A protein surface made of β-strands and loops poses a mixed chemical problem. A binder gains by covering nonpolar side chains, but each charge or backbone amide it buries needs a partner to replace the water it loses. The surface here belongs to the Veg protein of Fructilactobacillus, and the binder is a 119-residue nanobody. All structures and outcomes described are computed, and none has been measured.

Target sequence: MNLPDIKSWIKGHLGSDIKVTEQAGRKRTNEYEGVLSEVFPAVFIVDLESNEQPAQASFTYSKILTEDIEVTFINKD

Starting nanobody: QVQLVESGGGLVQAGGSLRLSCAASGSISNIFMMGWYRQAPGKQRELVAAIFDDGEIDYADSVKGRFTISRDNAKNTVYLQMNSLKPGDTAVYYCNLKLLEIHLINAYWGQGTQVTVSS

In silico complex, binder last:
């Protein structure tokens, strides 16, 4: 996928449950789960689950292109 | 911690102008975004304008060409110049600050300032 295709794909899932897996070096990964709440020209925002107050995370579309992060949309069907 | 103080709201005739300010104070580092959201009665809160740490700006389609967001980095203050106001712009306007720590955002909100546009 090229960058415009990635942006269109992400925008098409606005409001969906999302998981982002990030490569953290030394074969480690970080995982972020929540709701895709906002899309901006260079980044998208995930509202993370929180027990106290909402936390958000930001990711760049280019990191999907370079495979530094992997995005999965979570559907119950 | 972090506090946001909005000012500049009020009552204005259609076609008029207002300038909103939002000053951030406290432990402020690594500002990712400052922006304005608005919420009219019975509606979902919506983005109005955002300015990012790289200088990129995003506007809602409904305000493009009429509103201008700007930022004074020395004062950690964001402004919204609202021109050609319409009754449909009536809402509580909220300042939003997003601080970035690695990938995690700490989001802070102002108390809201009422903007009322009469016809």
């Amino acid at each position: 996928m090229n960058l415009p295709d990635i942006k269109s794909w992400i925008k098409g899932h606005l409001g969906s449950d999302i998981k982002v897996t990030e490569q953290a070096g030394r074969k480690r990964t970080n995982e972020y789960e929540g709701v895709l709440s906002e899309v901006f020209p260079a980044v998208f925002i995930v509202d993370l689950e929180s027990n106290e107050q909402p936390a958000q995370a930001s990711f760049t579309y280019s990191k999907i292109l370079t495979e530094d992060i992997e995005v999965t949309f979570i559907n119950k069907d | 911690q972090v506090q946001l103080v909005e000012s500049g709201g009020g009552l204005v005739q259609a076609g008029g102008s207002l300038r909103l300010s939002c000053a951030a104070s406290g432990s402020i580092s690594n500002i990712f975004m400052m922006g304005w959201y608005r919420q009219a009665p019975g509606k979902q809160r919506e983005l109005v304008a955002a300015i990012f740490d790289d200088g990129e700006i995003d506007y809602a389609d409904s305000v493009k060409g009429r509103f201008t967001i700007s930022r004074d980095n020395a004062k950690n203050t964001v402004y919204l110049q609202m021109n050609s106001l319409k009754p449909g712009d009536t809402a509580v306007y909220y300042c939003n600050l997003k601080l970035l720590e690695i990938h995690l955002i700490n989001a802070y909100w102002g108390q809201g300032t009422q903007v009322t546009v009469s016809s």

Numbering runs sequentially along each chain and follows no antibody scheme. Every edit is in the binder, and each variant is compared with the parent sequence, the best design up to that point. Edits are carried forward only where stated.

The first variant changes histidine 103 to proline in CDR3. The starting design cannot be placed reliably on the target, so its residues have no assignable contacts. Taken on its own, the edit is predicted to be roughly neutral for binding. The pose stays uncertain, so the tie says little about this position.

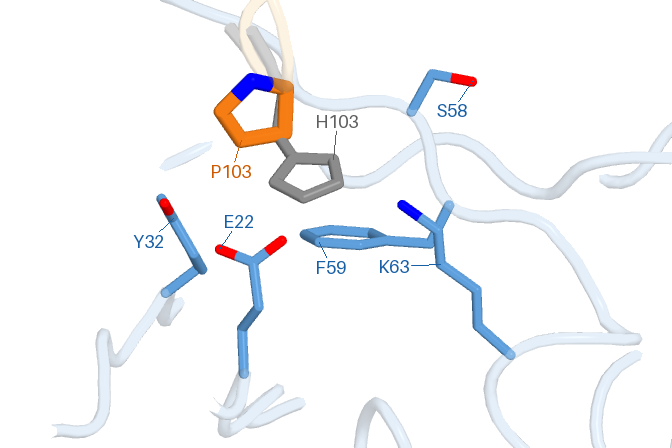
Histidine 103 to proline near target Glu22, Tyr32, Ser58 and Phe59, with the old side chain gray, the new one orange and target residues blue. Here and below, any dashes link polar atoms that lie close in one sampled model; the description keeps to bonds found in a majority of the models.

The next edit, lysine 98 to aspartate, reverses a charge in CDR3. In predicted binding, the advantage goes to the parent sequence. A positive charge may be preferred here, but neither design has a dependable pose to show why.

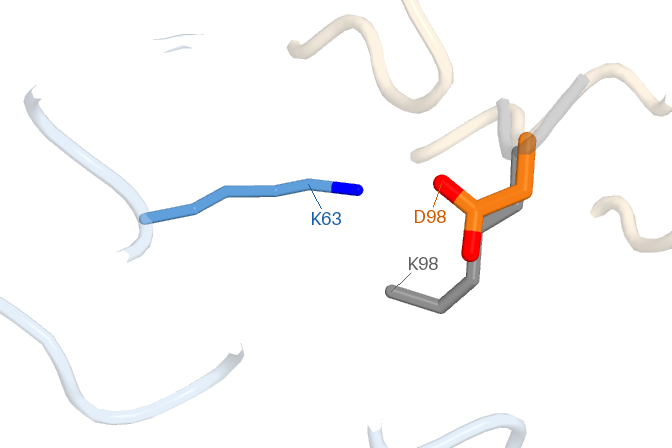
Lysine 98 to aspartate near target Lys63, with the old binder laid onto the new pose.

Isoleucine 105 to phenylalanine puts an aromatic ring in place of a branched aliphatic group in CDR3. The computed outcome is a loss. The complex remains ill defined, and extra hydrophobic bulk here seems insufficient to settle it.

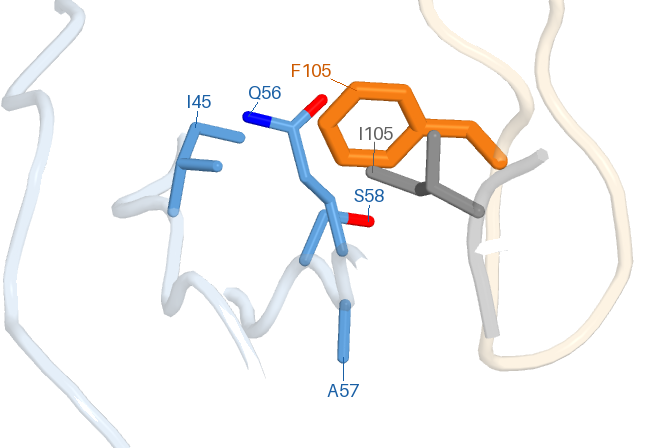
Isoleucine 105 to phenylalanine near target Ile45, Gln56, Ala57 and Ser58.

One variant combines alanine 50 to asparagine in CDR2 with leucine 100 to phenylalanine in CDR3. The verdict is that modelled binding worsens. Both side chains grow, but no reliable contacts emerge and neither edit can be singled out.

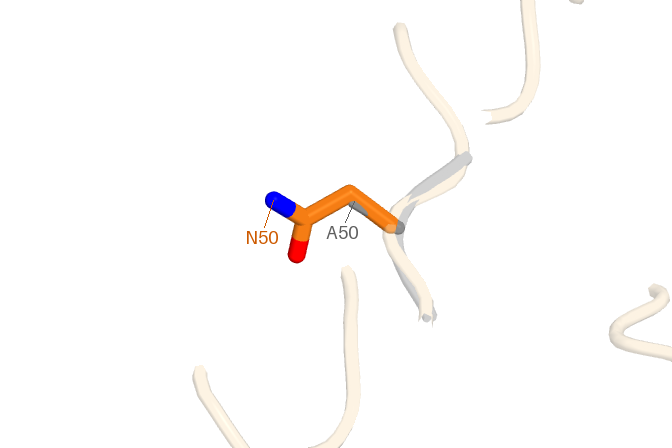
Alanine 50 to asparagine, with the old binder laid onto the new pose and no target residue close enough to draw.

Phenylalanine 52 to tyrosine adds a hydroxyl to a CDR2 ring. Relative to the parent sequence, it is predicted to disfavor complex formation. Burying an unpaired hydroxyl can be costly, though the unresolved pose leaves this a conjecture.

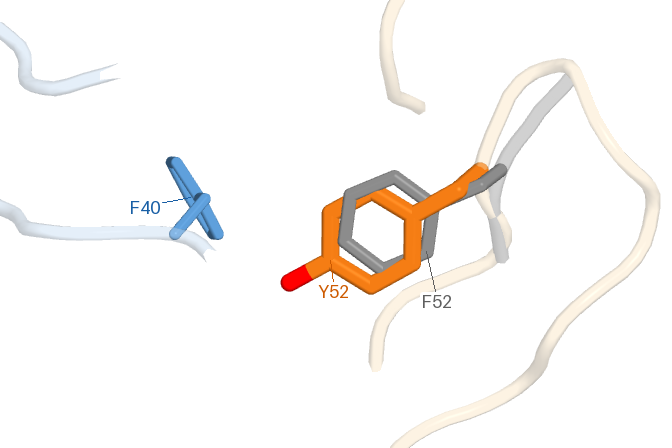
Phenylalanine 52 to tyrosine near target Phe40, with the old binder laid onto the new pose.

Isoleucine 105 to histidine introduces a polar ring, again where no contacts are established. This variant shows poorer predicted binding. Its placement is still doubtful, and two rings of different polarity have now fared worse than isoleucine.

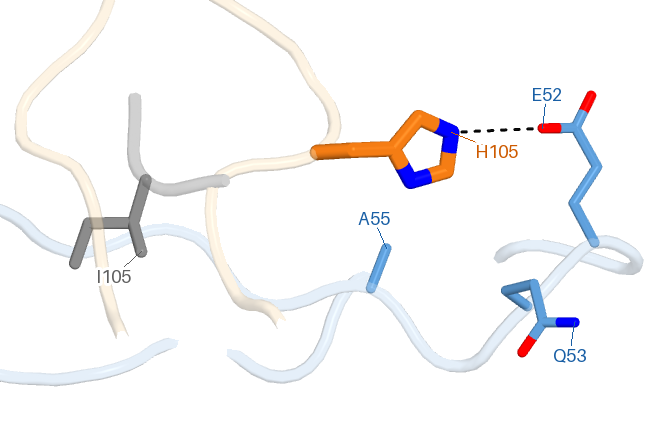
Isoleucine 105 to histidine near target Glu52, Gln53 and Ala55, with the old binder laid onto the new pose.

Isoleucine 105 to leucine keeps the same atoms and moves the branch one carbon outward. By itself, the edit is predicted to favor binding, and the variant becomes the parent sequence. A credible pose now appears, in which Leu105 rests against target Gln56 and forms a backbone-to-backbone hydrogen bond with it. Since isoleucine has the same backbone groups, side-chain shape probably determines whether the chains can approach closely enough to pair.

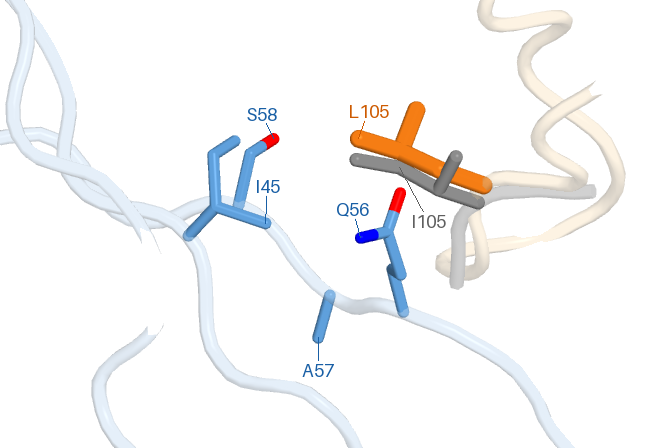
Isoleucine 105 to leucine near target Ile45, Gln56, Ala57 and Ser58.

Aspartate 58 to glutamate in CDR2 is tested with histidine 103 to tyrosine. The aspartate lies against target Pro41, and the histidine grazes target Ala57. The parent sequence holds a large predicted advantage. The variant has no trustworthy pose, perhaps because one or both larger side chains do not fit.

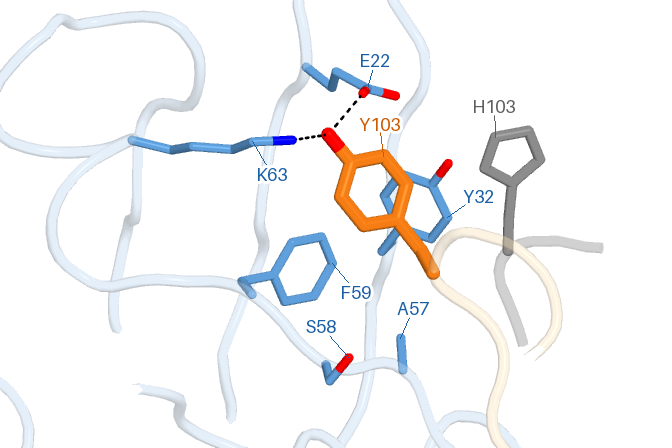
Histidine 103 to tyrosine near target Glu22, Tyr32, Ala57, Ser58 and Phe59.

Alanine 107 to glycine removes a methyl group from a CDR3 residue that only brushes target Gln56. Against the parent sequence, the modelled outcome is a loss. The pose becomes uncertain again, possibly because glycine offers less packing surface and loosens the backbone close to Leu105.

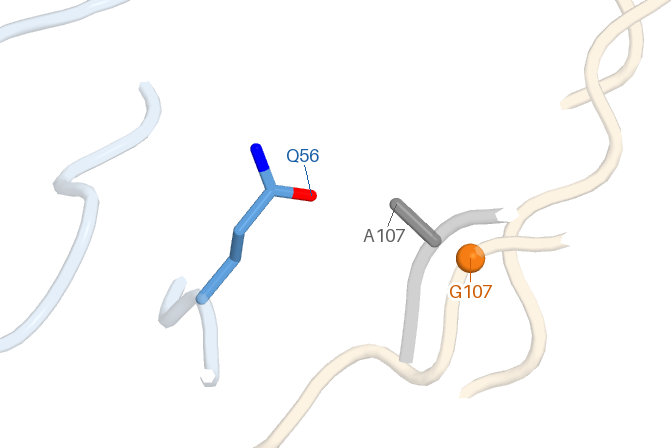
Alanine 107 to glycine near target Gln56.

Asparagine 106 to tyrosine replaces a CDR3 residue that makes no persistent contact with the target. Predicted binding improves, and the edit is kept. Tyr106 lies against target Ala55, where its broad ring probably covers nonpolar surface that the short amide left exposed.

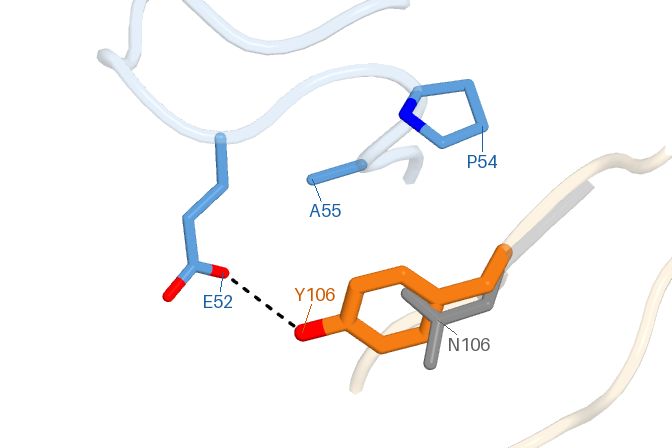
Asparagine 106 to tyrosine near target Glu52, Pro54 and Ala55.

Tyrosine 106 to proline then alters the residue resting on target Ala55. Relative to the parent sequence, it is predicted to disfavor complex formation strongly. No dependable pose survives. Besides removing the aromatic ring, proline restricts the backbone, which may disturb the pairing of neighboring Leu105.

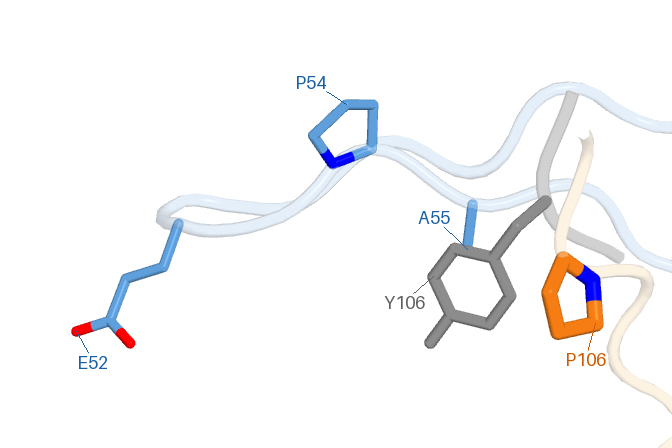
Tyrosine 106 to proline near target Glu52, Pro54 and Ala55.

Alanine 107 to valine enlarges the side chain that lightly touches target Gln56. The variant shows better computed binding and becomes the parent sequence. Val107 packs against target Ala55 and Gln56, and its backbone hydrogen-bonds to Gln53. Binder Tyr106 leaves Ala55, while binder Phe32 reaches target Val43 and binder His103 engages target Glu22 and Tyr32. Valine offers more surface and favors an extended backbone, either of which could explain the order of glycine, alanine and valine.

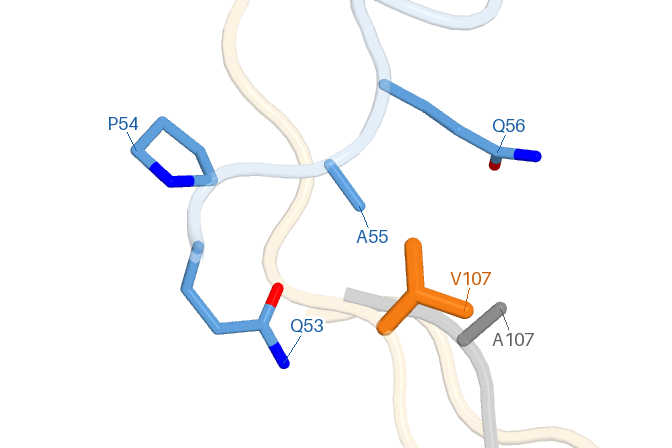
Alanine 107 to valine near target Gln53, Pro54, Ala55 and Gln56.

Histidine 103 to proline is now paired with tyrosine 106 to aspartate. In the parent sequence, His103 hydrogen-bonds to target Glu22 and the Ser58 backbone and lies against Glu22, Tyr32 and Phe59, while Tyr106 covers target Gln53 and Pro54. Taken together, the edits are predicted to disfavor binding greatly. Pro103 retains Tyr32, Phe59 and a backbone bond to Ser58 but loses Glu22, and Asp106 finds no lasting partner. Binder Leu104, Leu105 and Val107 each lose a contact too. The whole segment seems to loosen, although the blame cannot be divided between the edits.

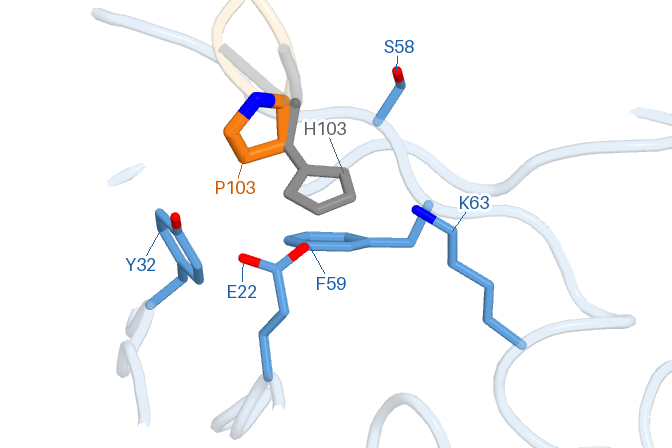
Histidine 103 to proline near target Glu22, Tyr32, Ser58 and Phe59.

Leucine 105 to methionine changes a residue that now sits against target Ile45, Gln56, Ala57 and Ser58 and pairs with the backbone of Ala55 and Gln56. The prediction favors the parent sequence by a wide margin. Methionine keeps all these contacts, yet binder Phe32 leaves target Ser58 and binder Asp58 leaves target Pro41. The longer, more flexible chain may shift how the other loops sit.

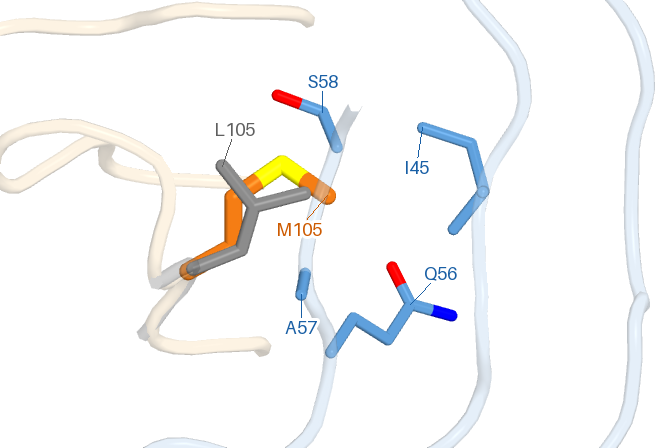
Leucine 105 to methionine near target Ile45, Gln56, Ala57 and Ser58.

Leucine 105 to phenylalanine places a ring among the same target residues. The computed outcome is a large loss. Backbone pairing persists, but the contact with target Ala57 passes to binder Leu104. Binder Phe32 again loses target Ser58, and binder Asp58 loses both target Phe40 and Pro41. The results at 105 suggest a space that selects for leucine's shape as well as its hydrophobicity.

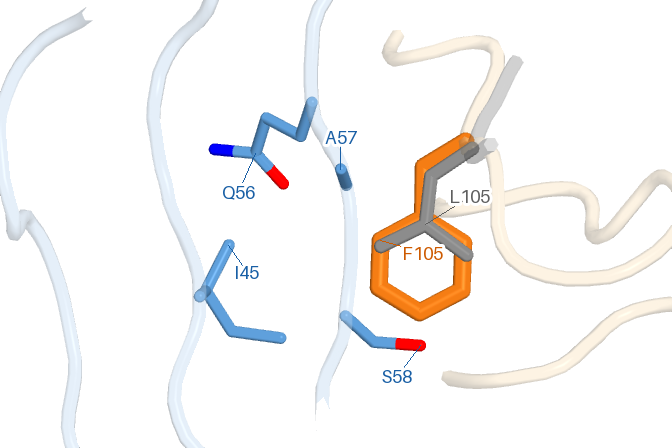
Leucine 105 to phenylalanine near target Ile45, Gln56, Ala57 and Ser58.

Leucine 100 to glutamate puts a charge on a CDR3 residue that just reaches target Ser58. The verdict is improved binding in the model, and the edit is carried forward. Glu100 touches Ser58 just as lightly, so the contacts do not explain the gain. A largely exposed position may simply suit a polar residue.

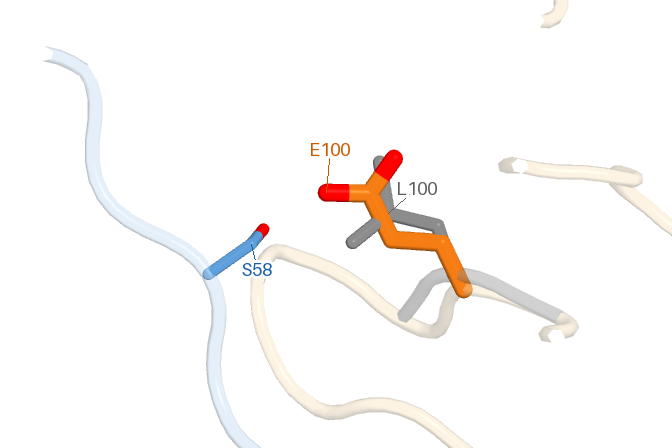
Leucine 100 to glutamate near target Ser58.

Tyrosine 108 to asparagine shrinks a CDR3 side chain in marginal contact with target Gln53. Relative to the parent sequence, it is expected to leave complex formation about unchanged, and tyrosine stays. Asn108 has no regular partner, while binder Phe32 gains target Ile45. The ring at 108 probably contributes little.

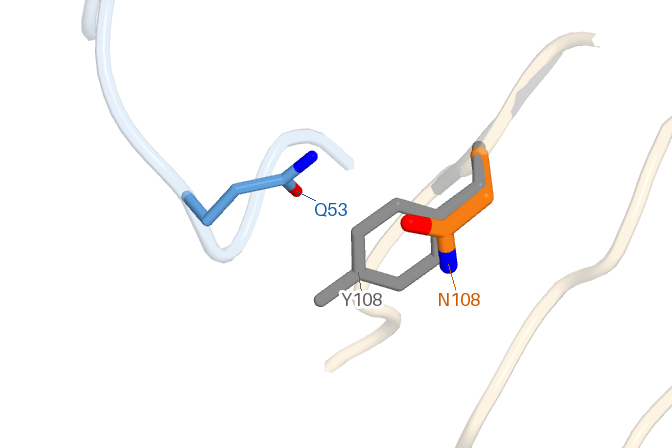
Tyrosine 108 to asparagine near target Gln53.

Lysine 98 to arginine is made alongside isoleucine 102 to glycine, also in CDR3. The lysine forms a salt bridge with target Glu38 and a hydrogen bond with target Gln56, whereas the isoleucine has no stable contact. The variant shows better predicted binding, and both edits are kept. Arg98 preserves both interactions, and Gly102 remains free of the target. Binder Phe32 gains target Ile45, while binder Tyr37 loses its packing against Glu38. His103 settles against Glu22 and exchanges a hydrogen bond with target Tyr32 for one with the Ser58 backbone. Arginine may bridge its partners better, or glycine may ease the turn before His103, but their effects cannot be separated.

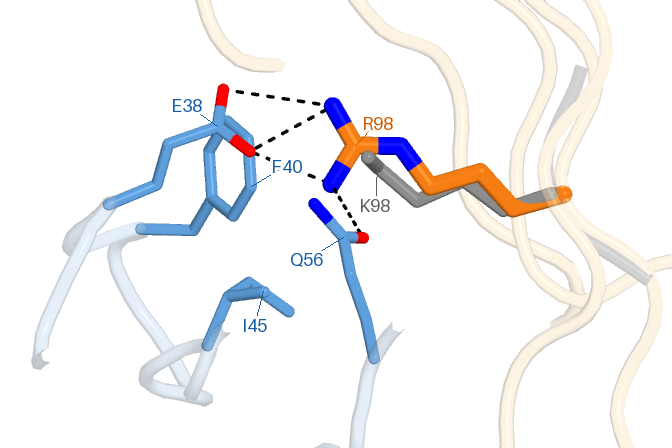
Lysine 98 to arginine near target Glu38, Phe40, Ile45 and Gln56.

Phenylalanine 52 to leucine is combined with leucine 104 to tryptophan in CDR3. Phe52 rests on target Phe40, and Leu104 on target Tyr32 and Pro54. Together the edits are predicted to be about neutral for binding, so the parent sequence stands. Both new residues keep those partners, Trp104 also reaches target Leu48, and binder Leu105 picks up target Ile45. Both positions may tolerate other hydrophobic groups, or a gain at one may cancel a loss at the other.

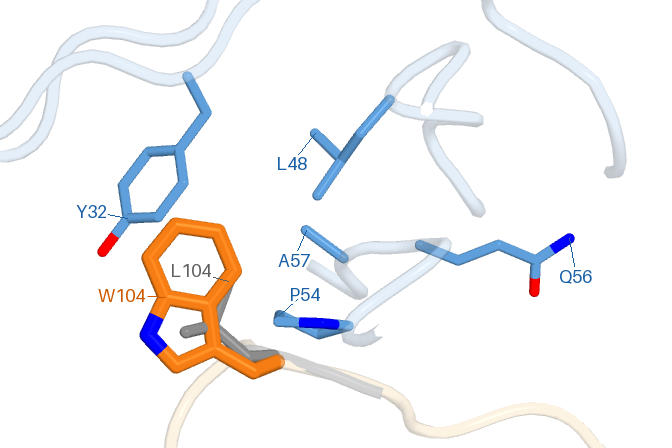
Leucine 104 to tryptophan near target Tyr32, Leu48, Pro54, Gln56 and Ala57.

The best design overall carries Arg98, Glu100, Gly102, Leu105, Tyr106 and Val107, all in CDR3. It is predicted to bind far better than the starting nanobody, and its modelled interface is well defined.

Final sequence: QVQLVESGGGLVQAGGSLRLSCAASGSISNIFMMGWYRQAPGKQRELVAAIFDDGEIDYADSVKGRFTISRDNAKNTVYLQMNSLKPGDTAVYYCNLRLEEGHLLYVYWGQGTQVTVSS

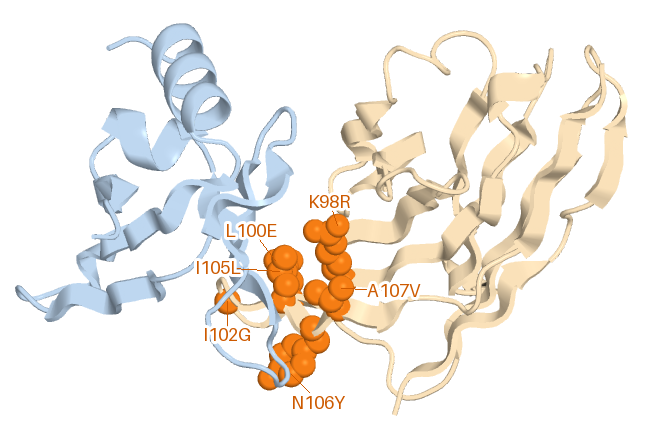
The final complex, with the target pale blue, the binder pale orange and side chains that differ from the start as orange spheres.

For this target, the predictions favor a CDR3 that runs along the stretch from Gln53 to Phe59 and hydrogen-bonds to it through the backbone of binder positions 103, 105 and 107. They favor leucine specifically at 105, an aromatic ring at 106 over target Gln53 and Pro54, and valine at 107 against target Ala55 and Gln56. Histidine at 103 supplies both a hydrogen bond to target Glu22 and a ring against Tyr32 and Phe59, with a hydrophobic residue at 104 covering Tyr32 and Pro54. A positive side chain at 98 serves target Glu38 and Gln56, and glutamate is preferred to leucine at the peripheral position 100.

Outside CDR3, the modelled interface has binder Met33, Leu47, Phe52 and Asp58 surrounding target Phe40, binder Phe32 covering target Ile45 and Ser58, and binder Tyr37 hydrogen-bonding to Glu38. The predictions argue against aspartate at 98, tyrosine at 52, proline at 106, glycine at 107, and isoleucine, methionine or a ring at 105, although some of these were tested only before a reliable pose existed. They also caution against edits that preserve local contacts while drawing CDR1 and CDR2 away from the target.